# Substitutions in a Designed Minibinder Against a Pyricularia Hydrophobin

The target is a hydrophobin from the fungus Pyricularia, one of a family of small secreted proteins known for coating surfaces. The binder is an 80-residue minibinder.

Target sequence: MRSFYFALLLAPTAVLSVEININPGTGELCCDQGTPDSSESCKGLGLNSYCCSQARNDNRGGCDPPRIEIFNVGRTVTSFVQGGTCKRTDSQKNVYNAFIGCAK
Starting binder sequence: QTLQELLDEMLDLVDAFSADPHAFDYEISVSPLPGGRMKVRLRVREGGRSMEMSAVMPDTPESRAAVRELRRRARRRARQ

Folding the sequences together gives this model.
Amino acid sequence: MRSFYFALLLAPTAVLSVEININPGTGELCCDQGTPDSSESCKGLGLNSYCCSQARNDNRGGCDPPRIEIFNVGRTVTSFVQGGTCKRTDSQKNVYNAFIGCAK
Amino acid sequence: QTLQELLDEMLDLVDAFSADPHAFDYEISVSPLPGGRMKVRLRVREGGRSMEMSAVMPDTPESRAAVRELRRRARRRARQ
């Protein structure tokens, strides 16, 4: 298997991935379509739970088209789940350790 | 996935994080790992918000050059 390019094209690139750790926050942020939270902290506030980044949804740029493909919906995040995390992997194999945000 | 593509992805995330490219701070560090590897960390802060990224790569001259390029591009963004 002398440096088979097919093997190189399929395997070694997965080793060079980005791991992103996102601290929780509030604001006009880019989040996913919805993420269950077993603590029900958001539900206790009359809100829904989402996996969120701190990518901004503002006049410099929005969530559509997404700057980070898995956080493609702008939401007004008013609180977050203490210790609540969500792990997501994008099509480039980057791993996001994001937070659970509460929004409408 | 190439080193160039990895650099582009990390910098796209910096751009998506920053509300004001003139007002953020960054830190890049390199840590050795077993097996001739290294971990590159990029931490970005803007006010009370922060994000950290990391990548593991072989500790080679090519990887070190990629980190120098990452430092240059991040510095350029911080000055904008």

The site on the target has two characters. One part is greasy: Val15 and Leu16 in a loop, Val18, Ile20 and Ile22 along a strand, and Ile68 and Tyr96 nearby. The other is polar and positively charged, with Gln54, Arg56, Arg60 and Arg67 in loops. The starting binder covers the site with its first helix, the loop after it, and its third strand, which pairs backbone to backbone with the target strand at Glu19 and Asn21. All the structures here, and every verdict on binding, are computed by a prediction model and have not been measured, so they are best read as reasonable guesses.

Each mutant below is compared with the baseline, the best design up to that point. The first baseline is the starting design.

1. What happens when proline takes the place of Leu13 and isoleucine the place of Asp15, both in the binder's first helix? In the baseline, Leu13 packs against the target's Ile20, Ile68 and Tyr96, while Asp15 only grazes Arg60 and Arg67. The pair is predicted to be harmful, and the baseline stays. Pro13 keeps only Ile68, and Ile15 has no lasting contact with the target. Proline fits poorly inside helices, which may be part of the problem, though the two substitutions can't be separated.

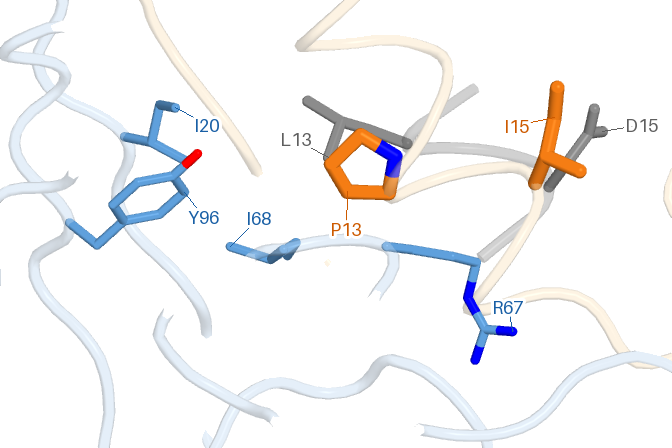
Proline in place of Leu13 and isoleucine in place of Asp15, with the old side chains in gray, the new ones in orange and the target's Ile20, Arg67, Ile68 and Tyr96 in blue. Dashes in these pictures mark polar contacts in a single prediction; the description keeps to bonds found in a majority of the models.

2. Can three substitutions near the start of the binder work together: methionine in place of Gln1, leucine in place of Glu9 and threonine in place of Ser18? Gln1 rests on the target's Leu16. Glu9, in the first helix, hydrogen-bonds to Asn94 but also sits close to Asp90, another negative charge. Ser18, in the loop after the helix, bonds through its backbone to Arg60. The mutant ranks higher and becomes the baseline. Met1 now pairs its backbone with Val15 and packs there, while Leu9 and Thr18 make only light contacts. Losing the like charges at Glu9 and Asp90 may help, but the gain belongs to the trio.

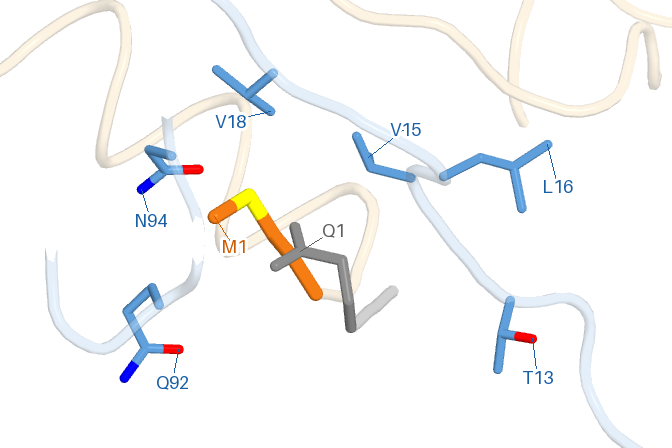
Methionine in place of Gln1, near the target's Thr13, Val15, Leu16, Val18, Gln92 and Asn94.

3. What does arginine do in place of Ala19, in the loop that follows the first helix? The small alanine packs against the target's Arg56. This single substitution is predicted to improve binding, and the mutant is the new baseline. Arg19 still packs on Arg56, and its backbone now hydrogen-bonds to Arg60, although the binder's Arg49 gives up a bond to the backbone of Gln54. The likeliest reason is size: a longer side chain can cover more of the target, even beside other positive charges.

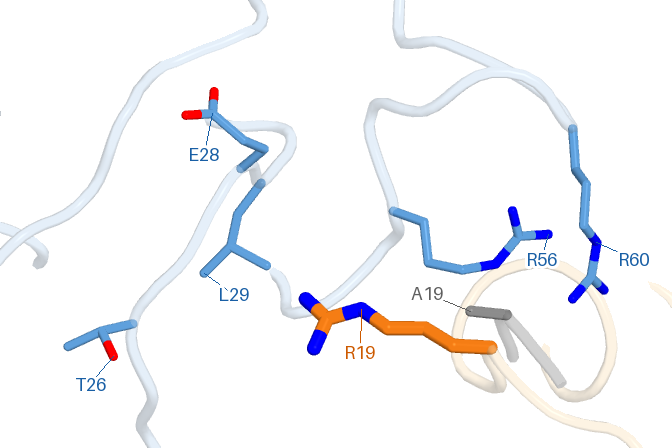
Arginine in place of Ala19, near the target's Thr26, Glu28, Leu29, Arg56 and Arg60.

4. How much rides on two nonpolar side chains, if serine replaces Met1 and alanine replaces Phe17? Met1 pairs with and packs on the target's Val15, and Phe17, near the end of the first helix, packs on Gln54. The modelled interface deteriorates badly, so the baseline is unchanged. Ser1 loses its hold on the target and Ala17 merely brushes Gln54 and Arg56. A new salt bridge between the binder's Asp15 and the target's Arg60 does not make up for this. Both substitutions remove nonpolar bulk, which probably matters, but their shares are unknown.

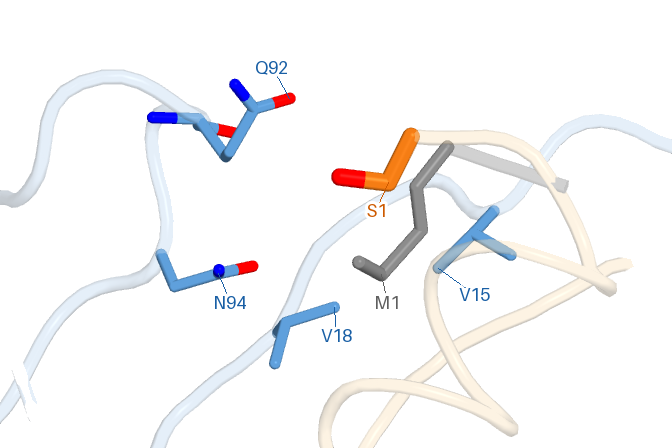
Serine in place of Met1, near the target's Val15, Val18, Gln92 and Asn94.

5. Does the binder gain from phenylalanine in place of Leu3 and glutamate in place of Arg37? Leu3, early in the first helix, lightly touches the target's Thr13 and Val15. Arg37, in the second strand, packs on Leu16. Together the substitutions are predicted to be tolerated, with no real change in rank, and the baseline is kept. Phe3 pairs its backbone with Thr13 and packs on it, and Glu37 still lies against Leu16. Why these extra contacts bring no predicted gain is not clear from the model.

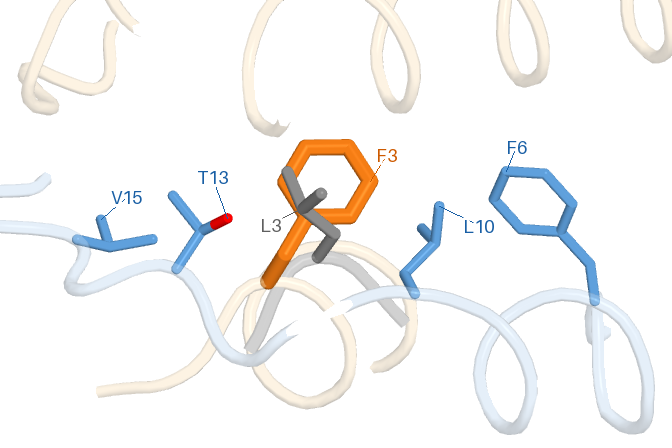
Phenylalanine in place of Leu3, near the target's Phe6, Leu10, Thr13 and Val15.

6. What if two residues of the binder's third strand change, with leucine in place of Met51 and asparagine in place of Ser54? Met51 packs on the target's Ile20, and Ser54 pairs backbone to backbone with Glu19. The double mutant is predicted to be advantageous and becomes the baseline. Yet Leu51 still packs on Ile20 and Asn54 keeps the same pairing with Glu19. The contacts therefore don't explain the gain, nor say which substitution brings it.

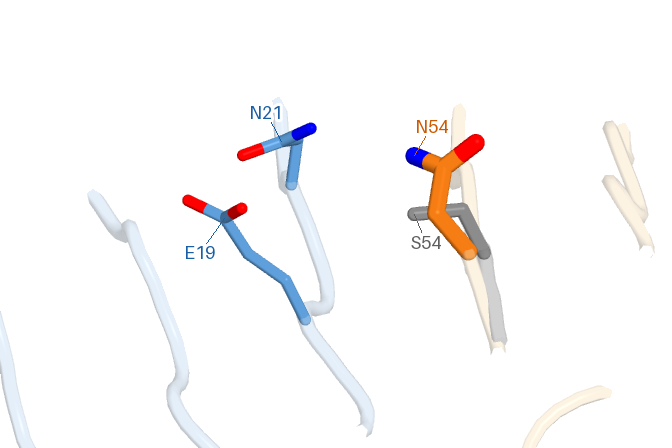
Asparagine in place of Ser54, near the target's Glu19 and Asn21.

7. Would glutamine serve as well in place of Arg19? In the current baseline, this arginine's side chain hydrogen-bonds to the backbone of the target's Gln54 and packs on Arg56, while its own backbone bonds to Arg60. The mutant ranks lower, and the baseline keeps its arginine. Gln19 still packs on Arg56 but loses both hydrogen bonds. New contacts from the binder's Arg49 and Ser50 don't compensate. Glutamine is shorter than arginine, which is a plausible reason for the loss.

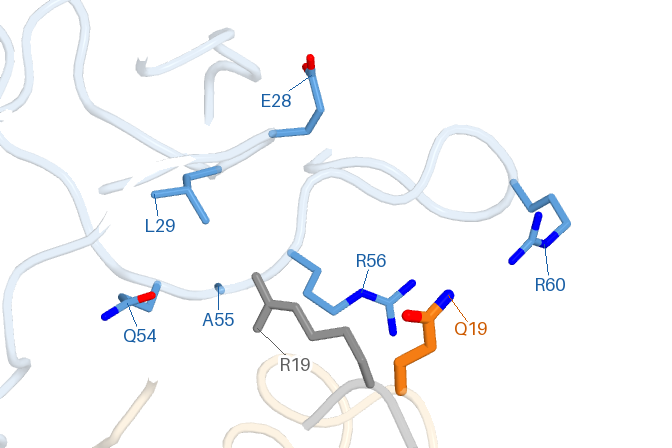
Glutamine in place of Arg19, near the target's Glu28, Leu29, Gln54, Ala55, Arg56 and Arg60.

8. Does a new negative charge matter where the binder doesn't meet the target, with glutamate in place of Gln4? This residue of the first helix has no steady contact with the target. The substitution is predicted to be harmless, leaving the rank about where it was, and the baseline remains. Glu4 makes no contact either. That fits a position that plays little direct part in the interface.

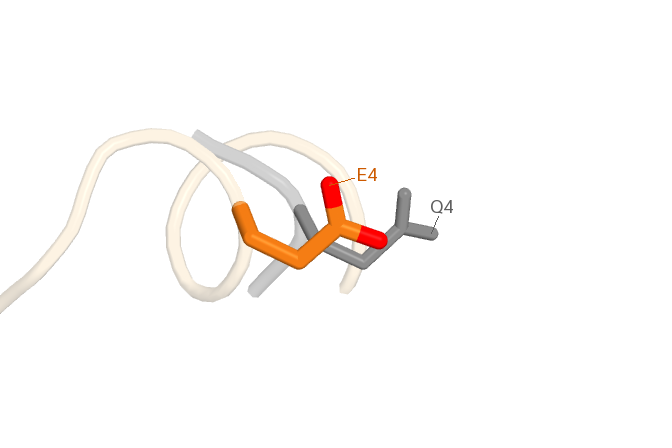
Glutamate in place of Gln4, with no target residue close enough to be drawn.

9. Can a residue away from the interface matter, when leucine takes the place of Ala74 in the binder's second helix? Ala74 touches nothing on the target. Even so, the mutant ranks higher and is carried forward as the baseline. Leu74 makes no contact either, but Met1, elsewhere in the binder, moves its backbone pairing from the target's Val15 to Leu16 and packs on Leu16 and Ser17. Whether that shift causes the predicted gain can't be told from the contacts.

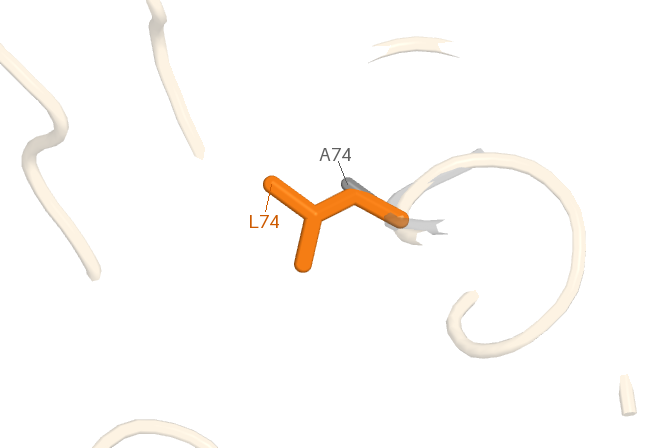
Leucine in place of Ala74, with no target residue close enough to be drawn.

10. What follows from alanine in place of Leu6, tyrosine in place of Leu9 and asparagine in place of Glu52? Leu6 and Leu9, in the first helix, pack on the target's Val18, and Leu6 also on Leu16. Glu52, in the third strand, binds Asn21 through both backbone and side chain. The triple mutant is predicted to be severely damaging, and the baseline stands. Tyr9 gains a good deal, packing on Val18, Ile20 and Asn94 and bonding to Asp90 and Tyr96. But Ala6 reaches only Val15, Asn52 keeps just the backbone pairing, and Met1 loses its contacts with Leu16 and Ser17. The smaller side chain at 6 may leave the greasy patch less well covered, though no single culprit is isolated.

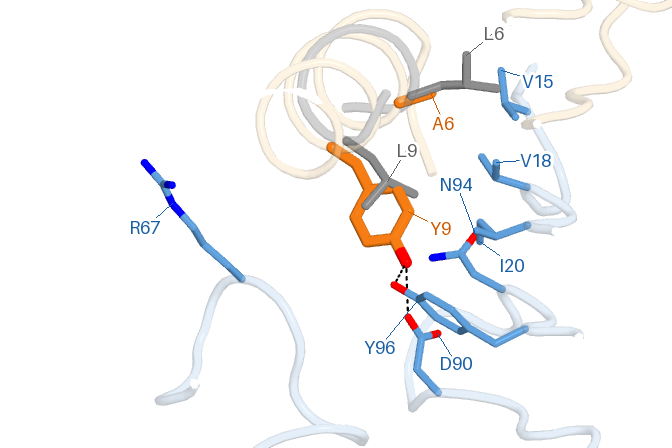
Tyrosine in place of Leu9 and alanine in place of Leu6, near the target's Val15, Val18, Ile20, Arg67, Asp90, Asn94 and Tyr96.

11. How does the baseline respond to arginine in place of Thr18, isoleucine in place of Met53 and threonine in place of Val56? Thr18 bonds through its backbone to the target's Arg56, Met53 packs on Val18 and Ile20 from the third strand, and Val56 lightly touches Leu16. Taken together, these are predicted to impair binding, so the baseline is retained. Thr56 picks up several bonds to Leu16 and Ser17, and Arg18 keeps the old one to Arg56. Ile53, however, loses Val18, perhaps because it is less extended than methionine. The trial doesn't show which change weighs most.

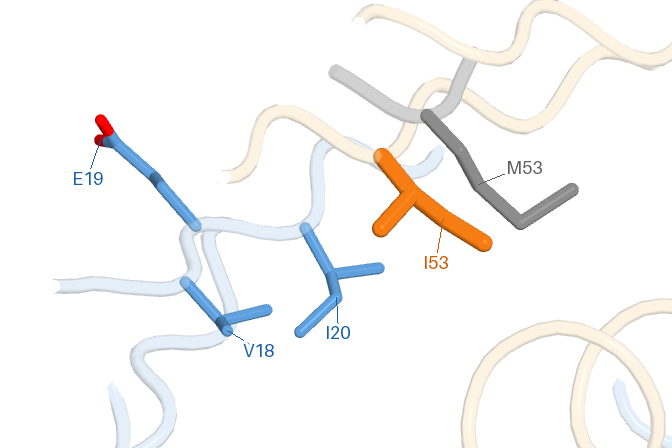
Isoleucine in place of Met53, near the target's Val18, Glu19 and Ile20.

12. What if lysine replaces Leu6, leucine replaces Phe17 and histidine replaces Arg19? Leu6 packs on the target's Leu16 and Val18. Phe17 now sits among Ile22, Ser53, Gln54, Ala55 and Ile68, and Arg19 holds Gln54, Arg56 and Arg60. The mutant ranks far lower, and nothing is carried forward. Lys6 packs on Val15 and Val18 and bonds to Asn94, Leu17 keeps most of its neighbors, and His19 loses the bond to Arg60. A charged lysine suits a greasy patch poorly, a likely contributor within an unseparated trio.

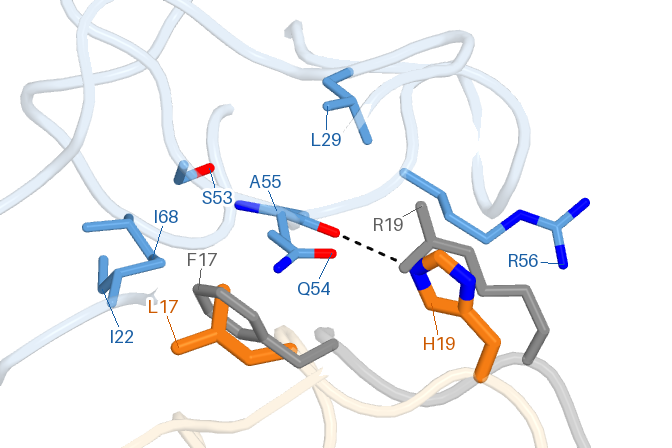
Leucine in place of Phe17 and histidine in place of Arg19, near the target's Ile22, Leu29, Ser53, Gln54, Ala55, Arg56 and Ile68.

13. Can the third strand take glutamate in place of Met53, aspartate in place of Asn54 and glutamine in place of Ala55? Met53 packs on the target's Val18 and Ile20, Asn54 pairs its backbone with Glu19, and Ala55 grazes Ser17 and Val18. The outcome is predicted to be strongly harmful, and the baseline holds. The model no longer places the mutant on the target with any certainty, so there are no new contacts to interpret. Two added negative charges near the target's Glu19 and its nonpolar neighbors offer a reasonable explanation, but not a proven one.

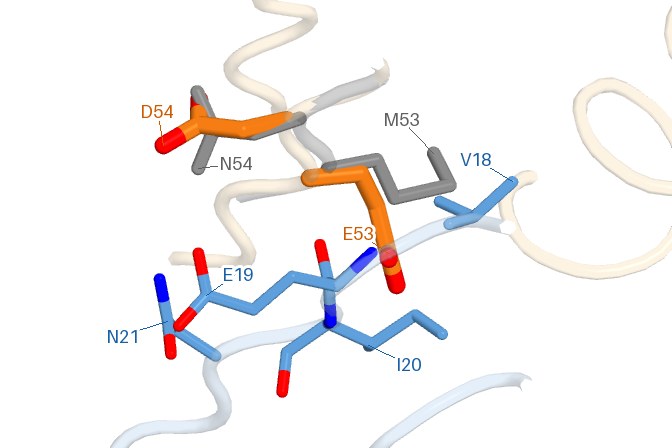
Aspartate in place of Asn54 and glutamate in place of Met53, laid onto the earlier design's pose near the target's Val18, Glu19, Ile20 and Asn21.

14. Do glutamine in place of Phe17, glutamine in place of Ser50 and tryptophan in place of Leu51 suit the site? Phe17 fills the patch around the target's Ile22 and Ile68, Ser50 pairs its backbone with Asn23, and Leu51 lightly touches Ile20, Asn21 and Ile22. The modelled interface worsens greatly, and the baseline is kept. Gln17 gains a bond to the backbone of Gln54 but loses Ile22 and Ser53. Gln50 pairs as before, and Trp51 still makes only light contact, despite its size. A polar side chain at 17 is probably less at home beside Ile22 and Ile68, but the three changes come as a set.

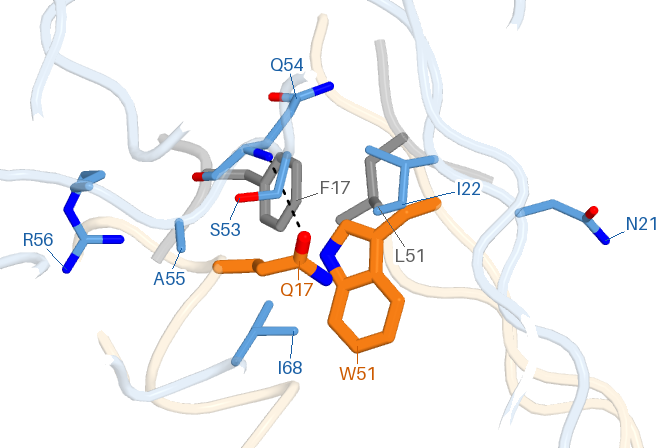
Glutamine in place of Phe17 and tryptophan in place of Leu51, near the target's Asn21, Ile22, Ser53, Gln54, Ala55, Arg56 and Ile68.

15. Is an aromatic ring useful in place of Arg49, at the start of the third strand? The arginine packs on the target's Gln54, and here tyrosine replaces it. The substitution is predicted to be damaging, and the baseline does not change. On paper Tyr49 does more, packing on both Gln54 and Arg56 and bonding to the backbone of Thr26. Met1 meanwhile shifts from Leu16 back to Val15. These contacts don't account for the lower rank.

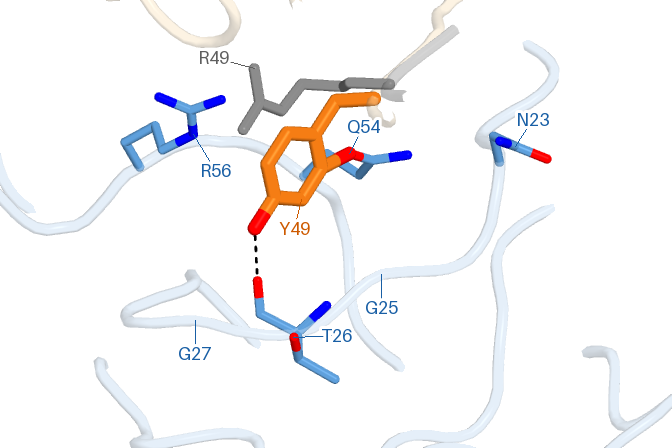
Tyrosine in place of Arg49, near the target's Asn23, Gly25, Thr26, Gly27, Gln54 and Arg56.

16. And a small polar residue at the same position, asparagine in place of Arg49? The side chain being replaced is again the one resting on the target's Gln54. This mutant also ranks lower, leaving the baseline as it was. Asn49 both packs on and hydrogen-bonds to Gln54, and Met1 again moves to Val15. The local contacts look no poorer, so the reason remains open.

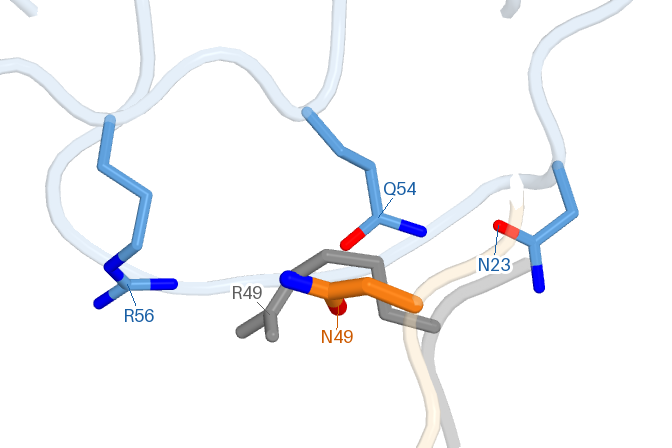
Asparagine in place of Arg49, near the target's Asn23, Gln54 and Arg56.

17. With so many arginines on the target, would a negative charge do better at 19, with glutamate in place of Arg19? The arginine bonds to the backbone of the target's Gln54, packs on Arg56 and bonds through its backbone to Arg60. The substitution is predicted to impair binding, and the baseline again keeps Arg19. Glu19 does form a salt bridge with Arg56, but the bonds to Gln54 and Arg60 go, and the binder's Asp15 and Thr18 lose theirs to Arg56. The new acid seems to replace Asp15 as Arg56's partner, rather than add to it.

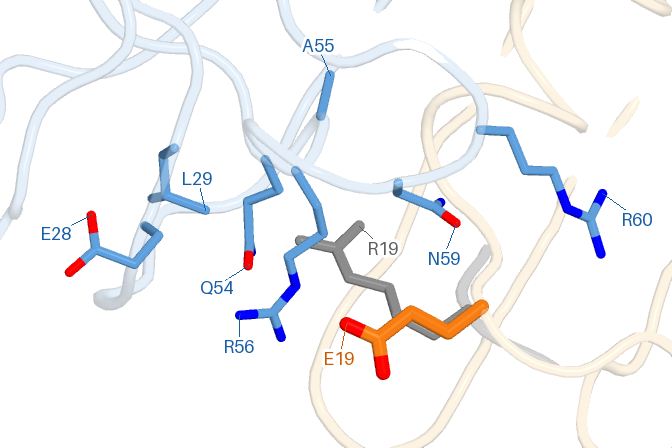
Glutamate in place of Arg19, near the target's Glu28, Leu29, Gln54, Ala55, Arg56, Asn59 and Arg60.

18. What about more nonpolar character in the third strand, with valine in place of Arg49 and phenylalanine in place of Leu51? Arg49 packs on the target's Gln54, and Leu51 skims Ile20, Asn21 and Ile22. The double mutant ranks lower, so the baseline survives. Val49 still packs on Gln54 and Phe51 touches only Asn21 and Ile22, while the binder as a whole shifts on the target. The bulkier ring at 51 may not fit as well, but the pair can't be disentangled.

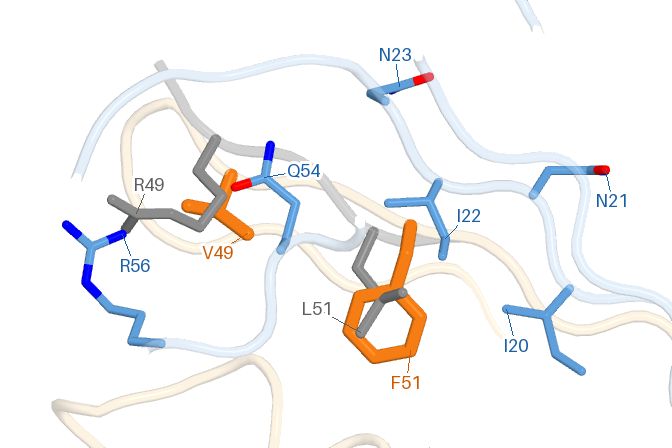
Valine in place of Arg49 and phenylalanine in place of Leu51, near the target's Ile20, Asn21, Ile22, Asn23, Gln54 and Arg56.

19. Must position 6 be leucine, or will valine do in place of Leu6? The leucine packs on the target's Leu16 and Val18. The substitution is predicted to be tolerated, ranking about level with the baseline, which stays in place. Val6 packs on the same two residues, while Met1 swaps its packing on Leu16 for Gln92 and Asn94. Valine is also nonpolar, which probably explains why so little changes.

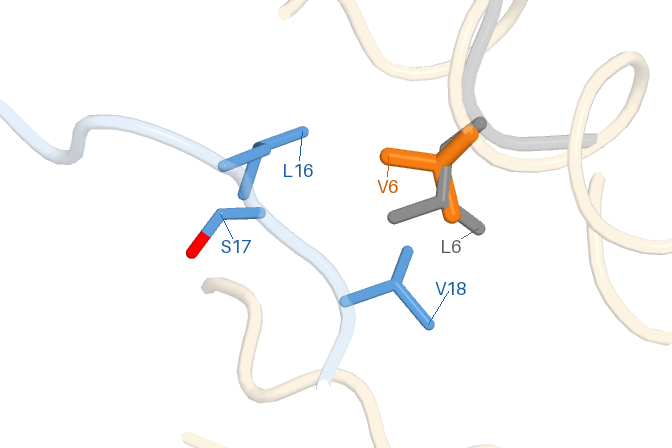
Valine in place of Leu6, near the target's Leu16, Ser17 and Val18.

The best design overall is therefore the baseline reached with leucine at 74. It differs from the start at seven positions: Met1, Leu9, Thr18, Arg19, Leu51, Asn54 and Leu74. It ranks far higher than the starting design, and its predicted interface is a confident one.

Final binder sequence: MTLQELLDLMLDLVDAFTRDPHAFDYEISVSPLPGGRMKVRLRVREGGRSLEMNAVMPDTPESRAAVRELRRRLRRRARQ

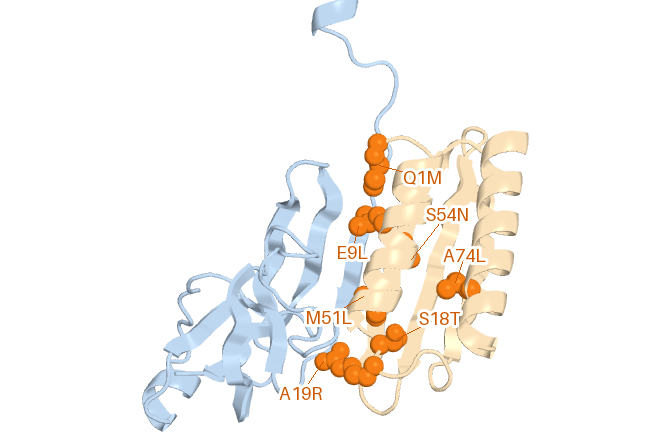
The whole final complex, with the target in pale blue, the binder in pale orange and the side chains that differ from the start as orange spheres.

What does this target want from a binder? Along the greasy strand and the loop before it, the predictions favor nonpolar side chains. Position 6 takes leucine or valine equally well, whereas alanine and lysine appear only in mutants that fare far worse. Phe17 is best left alone: alanine, leucine and glutamine each feature in a large predicted loss, though always with other changes. Met1, Leu13 and Met53 follow the same pattern, with less certainty about each one's share. At 51, leucine belongs to a favorable pair, while tryptophan and phenylalanine occur only in poorer combinations.

Facing the polar loops, the clearest preference is for Arg19. It beats alanine, glutamine and glutamate in single substitutions, so matching the target's arginines with an acid at that spot is not favored. Arg49 also outranks tyrosine and asparagine on its own, for reasons the contacts leave unclear. Asp15, which bonds to the target's Arg56 in the final model, is worth keeping, though its only replacement came alongside proline at 13.

In the third strand, the backbone pairing with the target's Glu19, Asn21 and Asn23 is a feature to preserve. New acids at 53 and 54 look risky, as does proline within the first helix. Finally, Leu74 is a reminder that a residue that never touches the target can still improve the predicted result.